Reading a Helical Hairpin Against an M1 Aminopeptidase Domain, One Edit at a Time

Near the start of the target's chain, a tyrosine on a helix lies in the path of the binder, and greasy side chains from both binder helices close around it. The target is a Peptidase M1 membrane alanine aminopeptidase domain-containing protein from an Acidobacteriota bacterium, and the binder is a minibinder of 85 residues. Structures and outcomes alike were computed, not measured, so nobody yet knows whether any of these designs binds.

Target sequence: MIYSKGAYVLHMLHLQLVDPRNPDPEHLFKDMMQDYCKTFDNQAASTEDFKAIVEKHMTRGMDLDGNHKMDWFFNQYVYGTGIPQYSFHASVEATPDGKTHVKGELTRSGVPDTWKDAVPLYAHMGDKTVRLGTLGVTHSSEPVDITLAGKVDRVSINDYEDLLADVKQ

Starting binder sequence: QAKIIDDYIEPDELMEKYQKYREELLEIVEENSDEFEELLKKASSSSSSSFDSSSSDSSSSKSRNEIIFAAFFQIMKEYFKKKWQ

Predicted starting complex, target first:
């Protein structure tokens, strides 16, 4: 049970480090894990040692506190036991230029109001579900007002259950 | 207003790869359950001897989680070292 949470934590970091503009979208995660393996080769390492490696490799998008630290993530998902509950409702509307306007609201409960997340967002386009990226969520109620390229039938969050959260949508 | 951290649309192949990766991590957890339990025992013993400090009980709880996750990341370190040899 606890070790399943560890797998989720590592997976969430993997998704936050996805770089779709690189020929190897996983390169940032690989670089981070290789640095961890090299730095602590044949050594025990603490959770804080791993956190320091993550902070060395984190992207600007992961910096939800704006302080080049991953305290928001580690305090919540490693040291804490909270599981956020999200409610997501959004509508889509085709725009004259062939894009899709998405308008809705993402609300959160079950955790402190200071909770922050990188919430995976998905688009449904015919038979395909594609990942749009992550929403940086820093408030318990977040309006969503975005315009997406192409024809999008609907949007949703956490379709692959990659974020450790309860979702109603 | 919620902010998109990254602005891209991933191909279906990439999402399938991430699902397979998550399954591999959960499989590693299952395959190493005995090793995780043994490391948890060591962490519990170590946490008990660290009660020599006059720290609060909340700092003791954080120490336990730190030890548990350190054990997890240690096993994953060895897994990734082998995977990328």

That tyrosine is the target's Tyr3. In the starting model, the binder's Val29, Phe36, Leu40 and Ile68 all leaned on it. Further along, the binder's second helix set Phe69, Phe72, Phe73 and Phe80 against a largely greasy helical surface. At the other end, the binder's first residues ran as an extended strand beside the target's strand from Lys128 to Gly136, paired backbone to backbone. Each step below was an edit to the best design so far.

The first step was M15V, on the binder's first helix. For the M15V variant, the predicted binding affinity held roughly steady, and the starting design stayed in front. Met15 had rested on the target's Tyr122, Arg131 and Tyr160; the shorter Val15 kept only Tyr160. The likely reading is that those outer contacts contributed little.

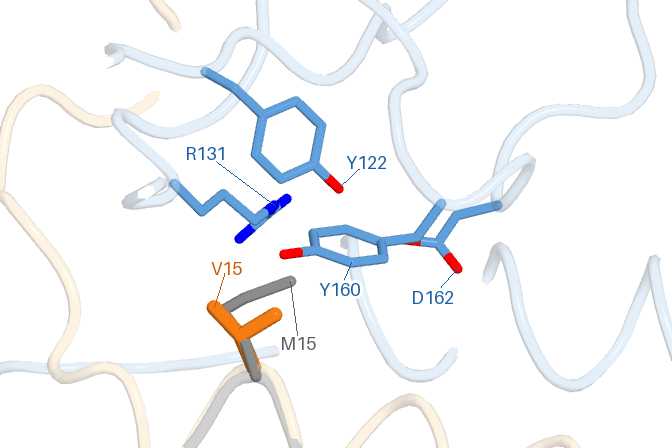
M15V, with the old side chain in gray, the new one in orange and the target's Tyr122, Arg131, Tyr160 and Asp162 in blue. These views use one predicted model apiece and draw its polar contacts as dashes; the description keeps to bonds found in a majority of the models.

Next came I5L, in the binder's leading strand. The binder with I5L was predicted to bind about as avidly as the best design so far, so the edit was not kept. Ile5 had nestled against Gly61, Ala118, Thr134, Leu135 and Gly136; Leu5 held on to only the last two. Its backbone pairing with Thr134 survived, which may be why so little changed.

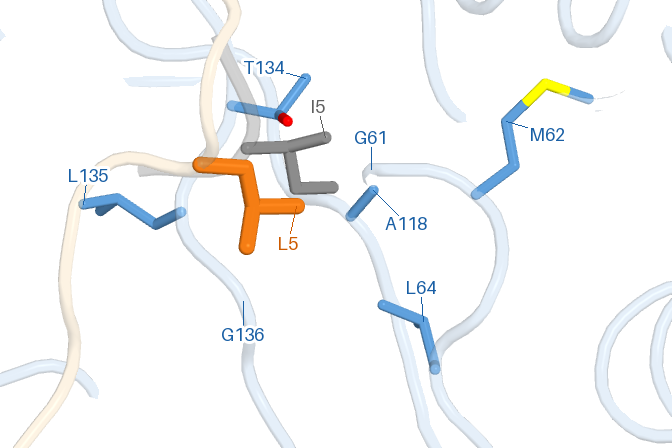
I5L beside the target's Gly61, Met62, Leu64, Ala118, Thr134, Leu135 and Gly136.

The following step was L14F, early in the first helix. Here's the takeaway for L14F: predicted binding held about steady, and the best design so far did not change. Leu14 had touched the target's Pro25, and the larger Phe14 reached Val18 as well. This looks like an edge position, where one more greasy contact added little.

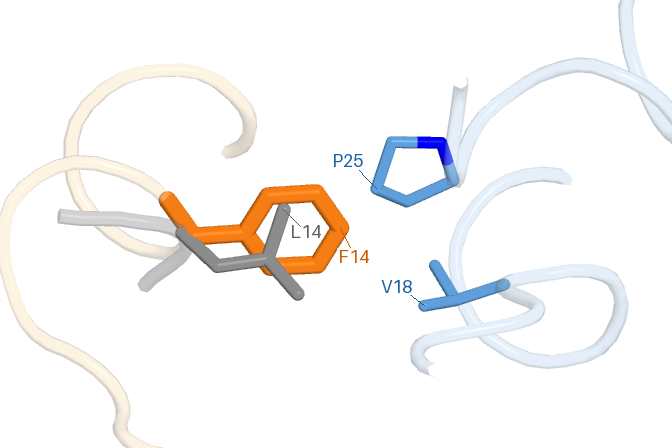
L14F beside the target's Val18 and Pro25.

Then three edits arrived together, D6H/Y18W/F72Q. For this variant, the predicted binding affinity was about level, and none of the three was carried forward. Asp6 had only grazed the target's strand, and so did His6. Trp18 kept Tyr18's contacts with His14, Leu15 and Glu26 but lost Val18. On the second helix, Phe72 had filled a spot between Gly6, Ala7 and Leu10; Gln72 gave up the last two and hydrogen-bonded through its side chain to the backbone of Ile2, Tyr3 and Gly6. The edits came as a set, so one may have masked another.

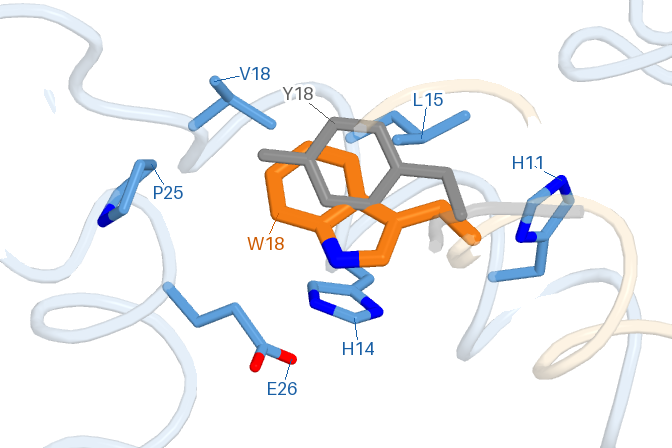
Y18W beside the target's His11, His14, Leu15, Val18, Pro25 and Glu26.

Another trio followed, D7E/F69L/F73L. The binder with these edits was predicted to bind about as avidly as the best design so far, which stayed in place. Glu7 settled against the target's Pro20, where Asp7 had made little contact. Leu69 kept Val9 and Val78 but lost Lys5 and Gly6, while Leu73 kept Tyr36 and Phe50 and added Leu10. Both helix edits swapped one greasy side chain for another, which fits the small effect, though the trio cannot be untangled.

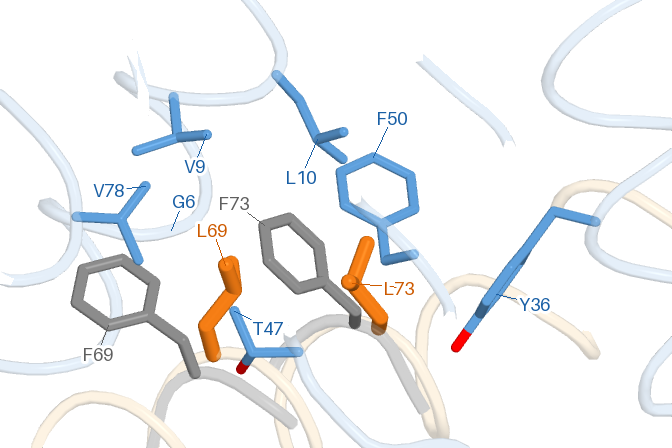
F69L and F73L beside the target's Gly6, Val9, Leu10, Tyr36, Thr47, Phe50 and Val78.

The next step returned to position 72 with F72D alone. Here's the takeaway for F72D: predicted binding deteriorated, and Phe72 stayed. The phenylalanine had sat against the target's Gly6, Ala7 and Leu10, whereas the model could not place Asp72 with any confidence. A small, charged side chain is probably a poor replacement for a ring in such greasy company.

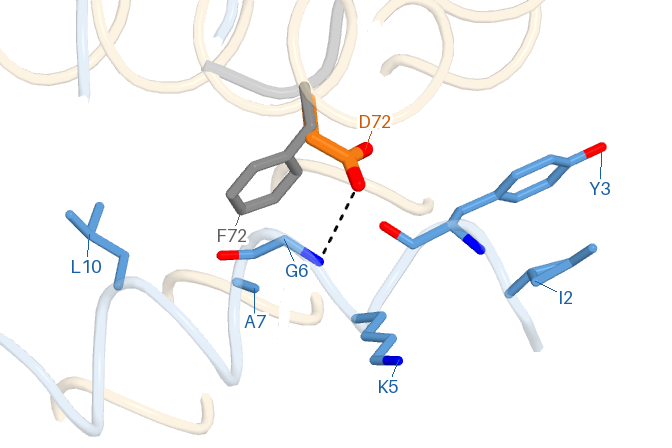
F72D beside the target's Ile2, Tyr3, Lys5, Gly6, Ala7 and Leu10.

A little earlier on the same helix came E66M. For the E66M variant, the predicted binding affinity held about steady, and the edit was dropped. Glu66 and Met66 did the same two things: each lay against the target's Tyr79, and each hydrogen-bonded to Thr47 through its own backbone. The negative charge seems to have done little here.

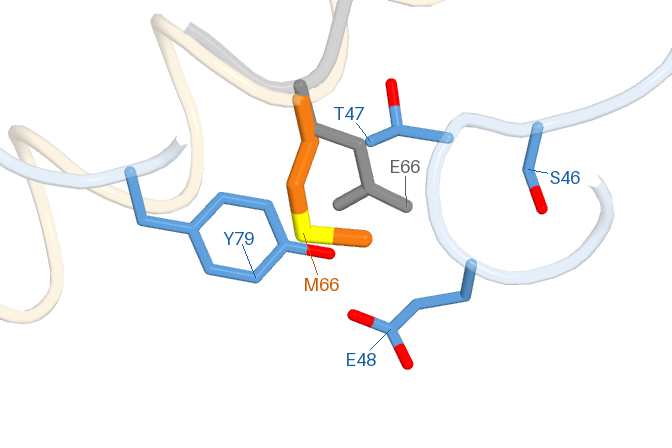
E66M beside the target's Ser46, Thr47, Glu48 and Tyr79.

The next step was R22F, in the middle of the first helix. The binder with R22F was predicted to bind more avidly than the best design so far, and it took over that place. Arg22 had reached for the polar rim, with a salt bridge to the target's Asp162 and hydrogen bonds to the backbone of Tyr160 and Glu161. Phe22 gave all that up and lay against Ala7, Tyr8 and His11. Greasy, aromatic contact probably suited this spot better than charge.

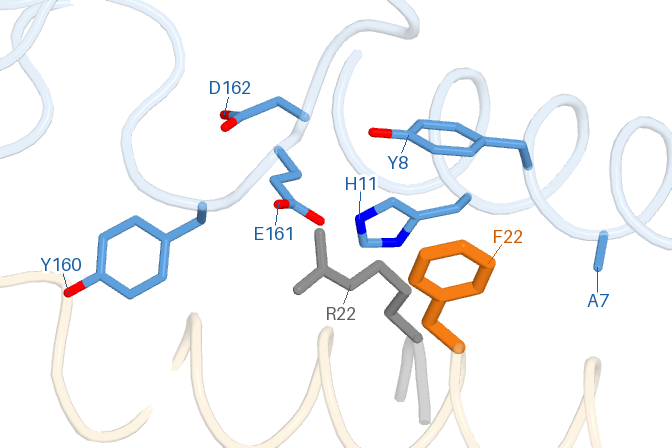
R22F beside the target's Ala7, Tyr8, His11, Tyr160, Glu161 and Asp162.

With Phe22 in place, the next step was E10D, just before the first helix. Here's the takeaway for E10D: predicted binding deteriorated, and Glu10 stayed. Glu10 had formed a salt bridge with the target's Lys128. Asp10 carries the same charge on a shorter side chain; it lost the lysine and came only loosely near Thr129. Reach, more than charge, is the likely difference.

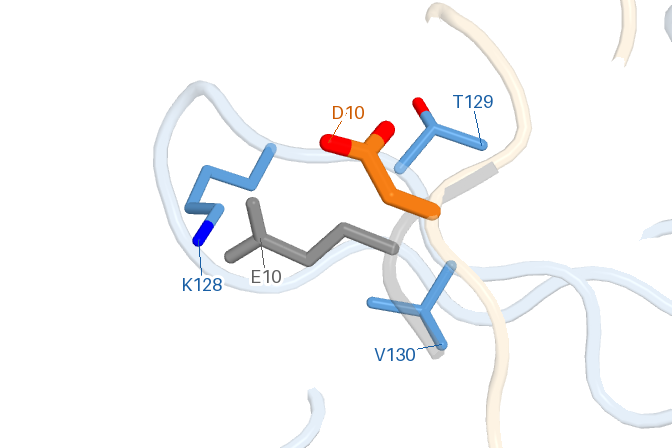
E10D beside the target's Lys128, Thr129 and Val130.

Position 14 came up again with L14H. For the L14H variant, the predicted binding affinity improved, and the edit was carried forward. The contacts at the site don't explain it: Leu14 had rested on the target's Pro25, and His14 hardly met it. Elsewhere, the backbone pairing of the binder's Ala2 with Pro143 appeared, but whether that mattered is unclear.

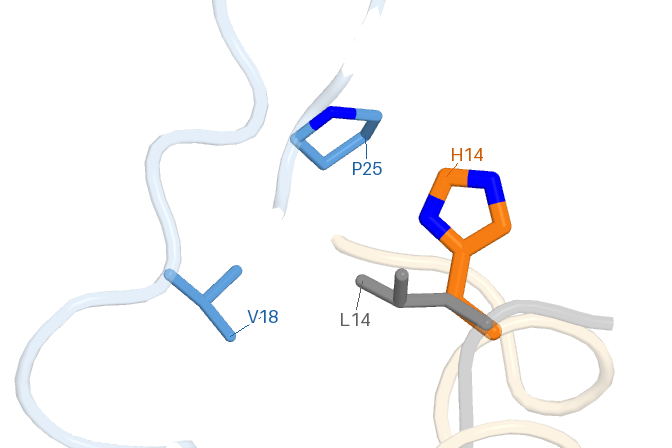
L14H beside the target's Val18 and Pro25.

Three edits then came together, D12E/A70E/K77F. The binder carrying them was predicted to bind more avidly than the best design so far, and all three were kept. Glu12 preserved Asp12's backbone pairing with the target's Thr129 and added a side-chain hydrogen bond to that residue's backbone. Ala70 had touched Ser46; Glu70 also lay against Thr47 and hydrogen-bonded to it through its side chain. Lys77 had hydrogen-bonded to the backbone of Phe40 and Gln43; Phe77 lost those bonds, kept Tyr36, Cys37 and Phe40, and added Asp41. Nothing here separates the three contributions.

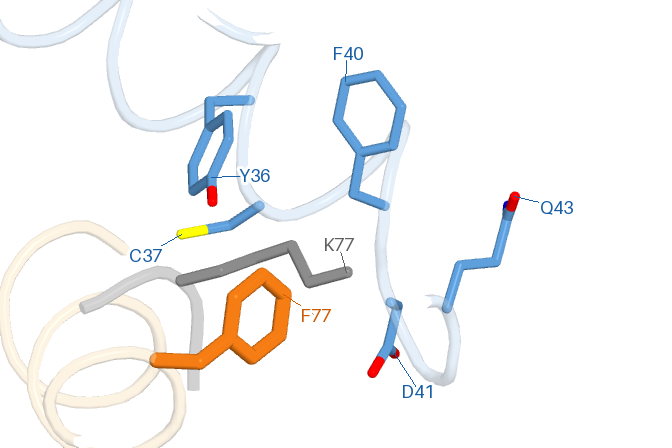
K77F beside the target's Tyr36, Cys37, Phe40, Asp41 and Gln43.

The next edit, K62R, fell in the loop before the second helix. Here's the takeaway for K62R: predicted binding held about steady, and Lys62 stayed. Neither side chain had a lasting contact with the target, and both are positively charged, so a flat result is unsurprising.

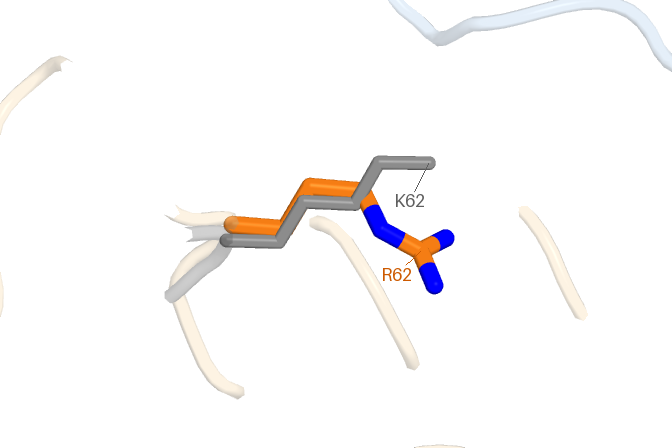
K62R, with no target residue close enough to be drawn.

Position 6 returned on its own as D6N. For the D6N variant, the predicted binding affinity was about unchanged, and Asp6 was retained. Asp6 had only skimmed the target's Leu132, Gly133 and Thr134. With Asn6, the binder's backbone paired with Thr134, yet the side chain itself gained no contact, so its identity probably matters little.

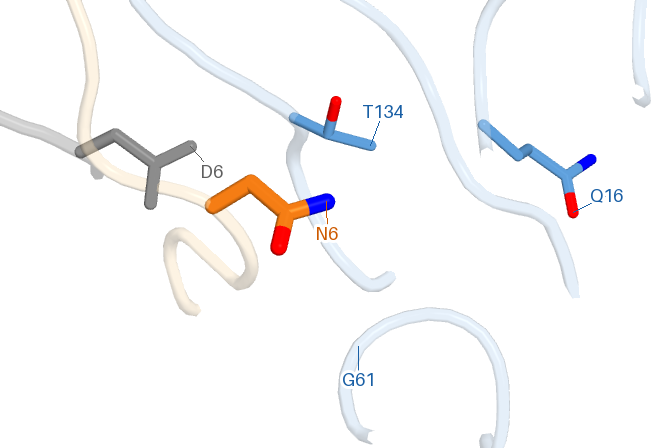
D6N beside the target's Gln16, Gly61 and Thr134, with the old binder laid onto the new pose.

The following step was F72N. The binder with F72N was predicted to bind far less avidly than the best design so far, and Phe72 stayed. Asn72 kept the target's Gly6 and hydrogen-bonded to the backbone of Tyr3, but lost Ala7 and Leu10. Asparagine is uncharged, so charge cannot be the whole story at this position; losing the greasy ring is the likelier common thread.

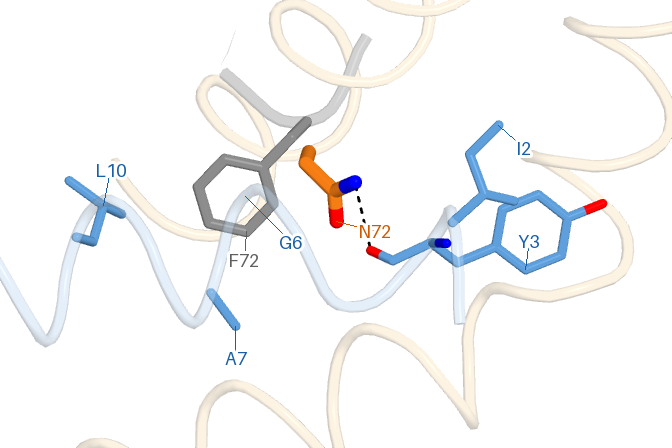
F72N beside the target's Ile2, Tyr3, Gly6, Ala7 and Leu10.

Attention then moved to Tyr3 itself, with F36E on the first helix. Here's the takeaway for F36E: predicted binding deteriorated, and Phe36 was kept. On paper Glu36 looked busy: it still touched Tyr3, added Met1, and hydrogen-bonded to the backbone of Ile2 and Tyr3. The contact list doesn't account for the loss, though a charged group may simply be costly beside this greasy patch.

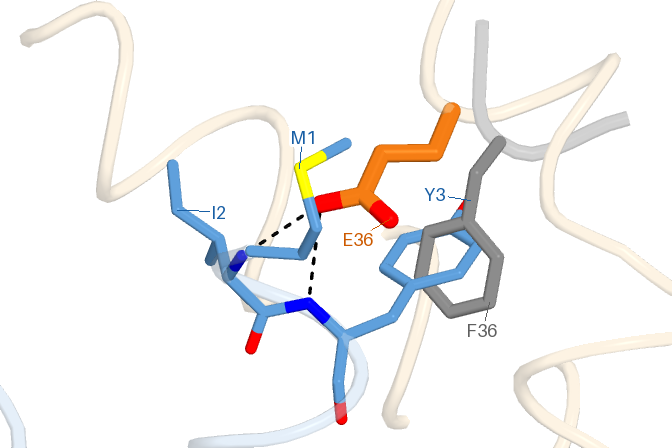
F36E beside the target's Met1, Ile2 and Tyr3.

Next was Q19I, on the side of the first helix facing Tyr160. For the Q19I variant, the predicted binding affinity held about steady, and Gln19 stayed. Gln19 had lain against the target's Tyr160 and hydrogen-bonded to Glu161; Ile19 kept only the tyrosine. That hydrogen bond was apparently worth little.

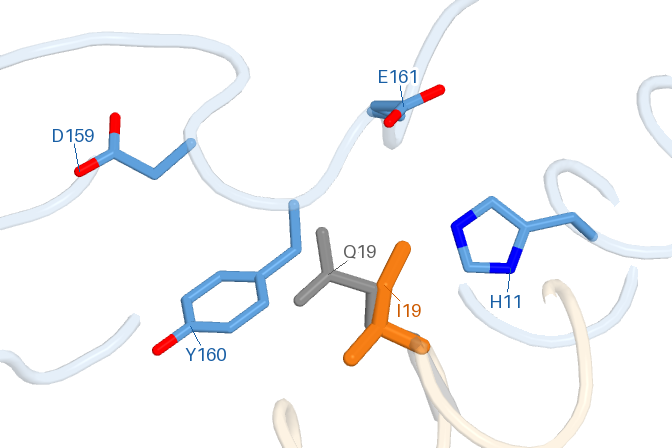
Q19I beside the target's His11, Asp159, Tyr160 and Glu161.

Then came Q19R/F36K/F77I. The binder with these edits was predicted to bind far less avidly than the best design so far, and none was kept. Arg19 gained a salt bridge with the target's Glu161, and Lys36 still touched Tyr3. Ile77 held Tyr36 and Cys37 but lost Phe40 and Asp41. Two aromatic rings vanished at once, which may explain the drop, but the set doesn't show which edit did the damage.

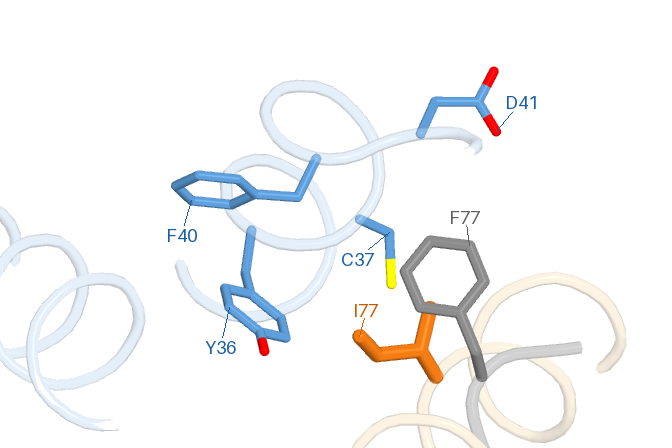
F77I beside the target's Tyr36, Cys37, Phe40 and Asp41.

That was the last step, and the best design overall was the one carrying R22F, L14H and D12E/A70E/K77F. It was predicted to bind far better than the starting design.

Final binder sequence: QAKIIDDYIEPEEHMEKYQKYFEELLEIVEENSDEFEELLKKASSSSSSSFDSSSSDSSSSKSRNEIIFEAFFQIMFEYFKKKWQ

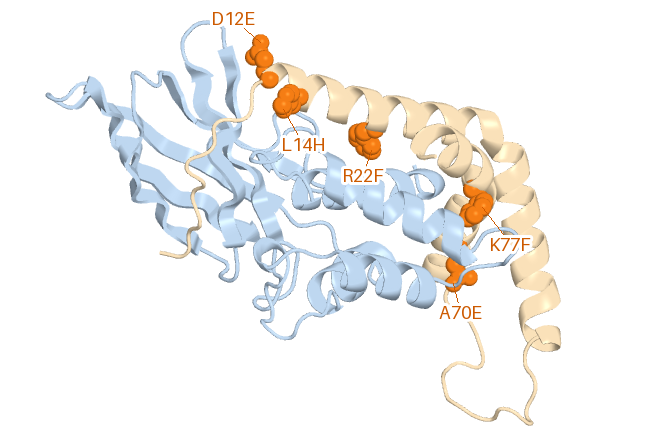
The whole final complex, with the target in pale blue, the binder in pale orange and the side chains that differ from the start as orange spheres.

So what does this target want from a binder? The predictions favor greasy side chains along the faces of both helices that meet the target. Position 72 needs a large one, preferably phenylalanine, against Gly6, Ala7 and Leu10: aspartate and asparagine both lost ground there, and glutamine came out level only in a set of three. Position 36 favors phenylalanine beside Tyr3; glutamate was worse, and lysine appeared only in a set that fell badly. Position 22 favors phenylalanine over arginine, against Ala7, Tyr8 and His11. At position 77, phenylalanine was part of a gain and isoleucine part of a large loss, so an aromatic ring there is a reasonable but unproven choice.

Along the target's strand, the predictions favor backbone pairing, with a glutamate at position 10 long enough to reach Lys128 or Arg131. Glutamate at positions 12 and 70, near Thr129 and Thr47, came with a shared gain and remains a tentative lesson. Histidine at 14 helped for reasons the contacts don't reveal. Positions 5, 6, 15, 19, 62 and 66 tolerated the single edits tried there. The main things to avoid are small polar or charged replacements for Phe72, a charge at position 36, and a shortened acid at position 10.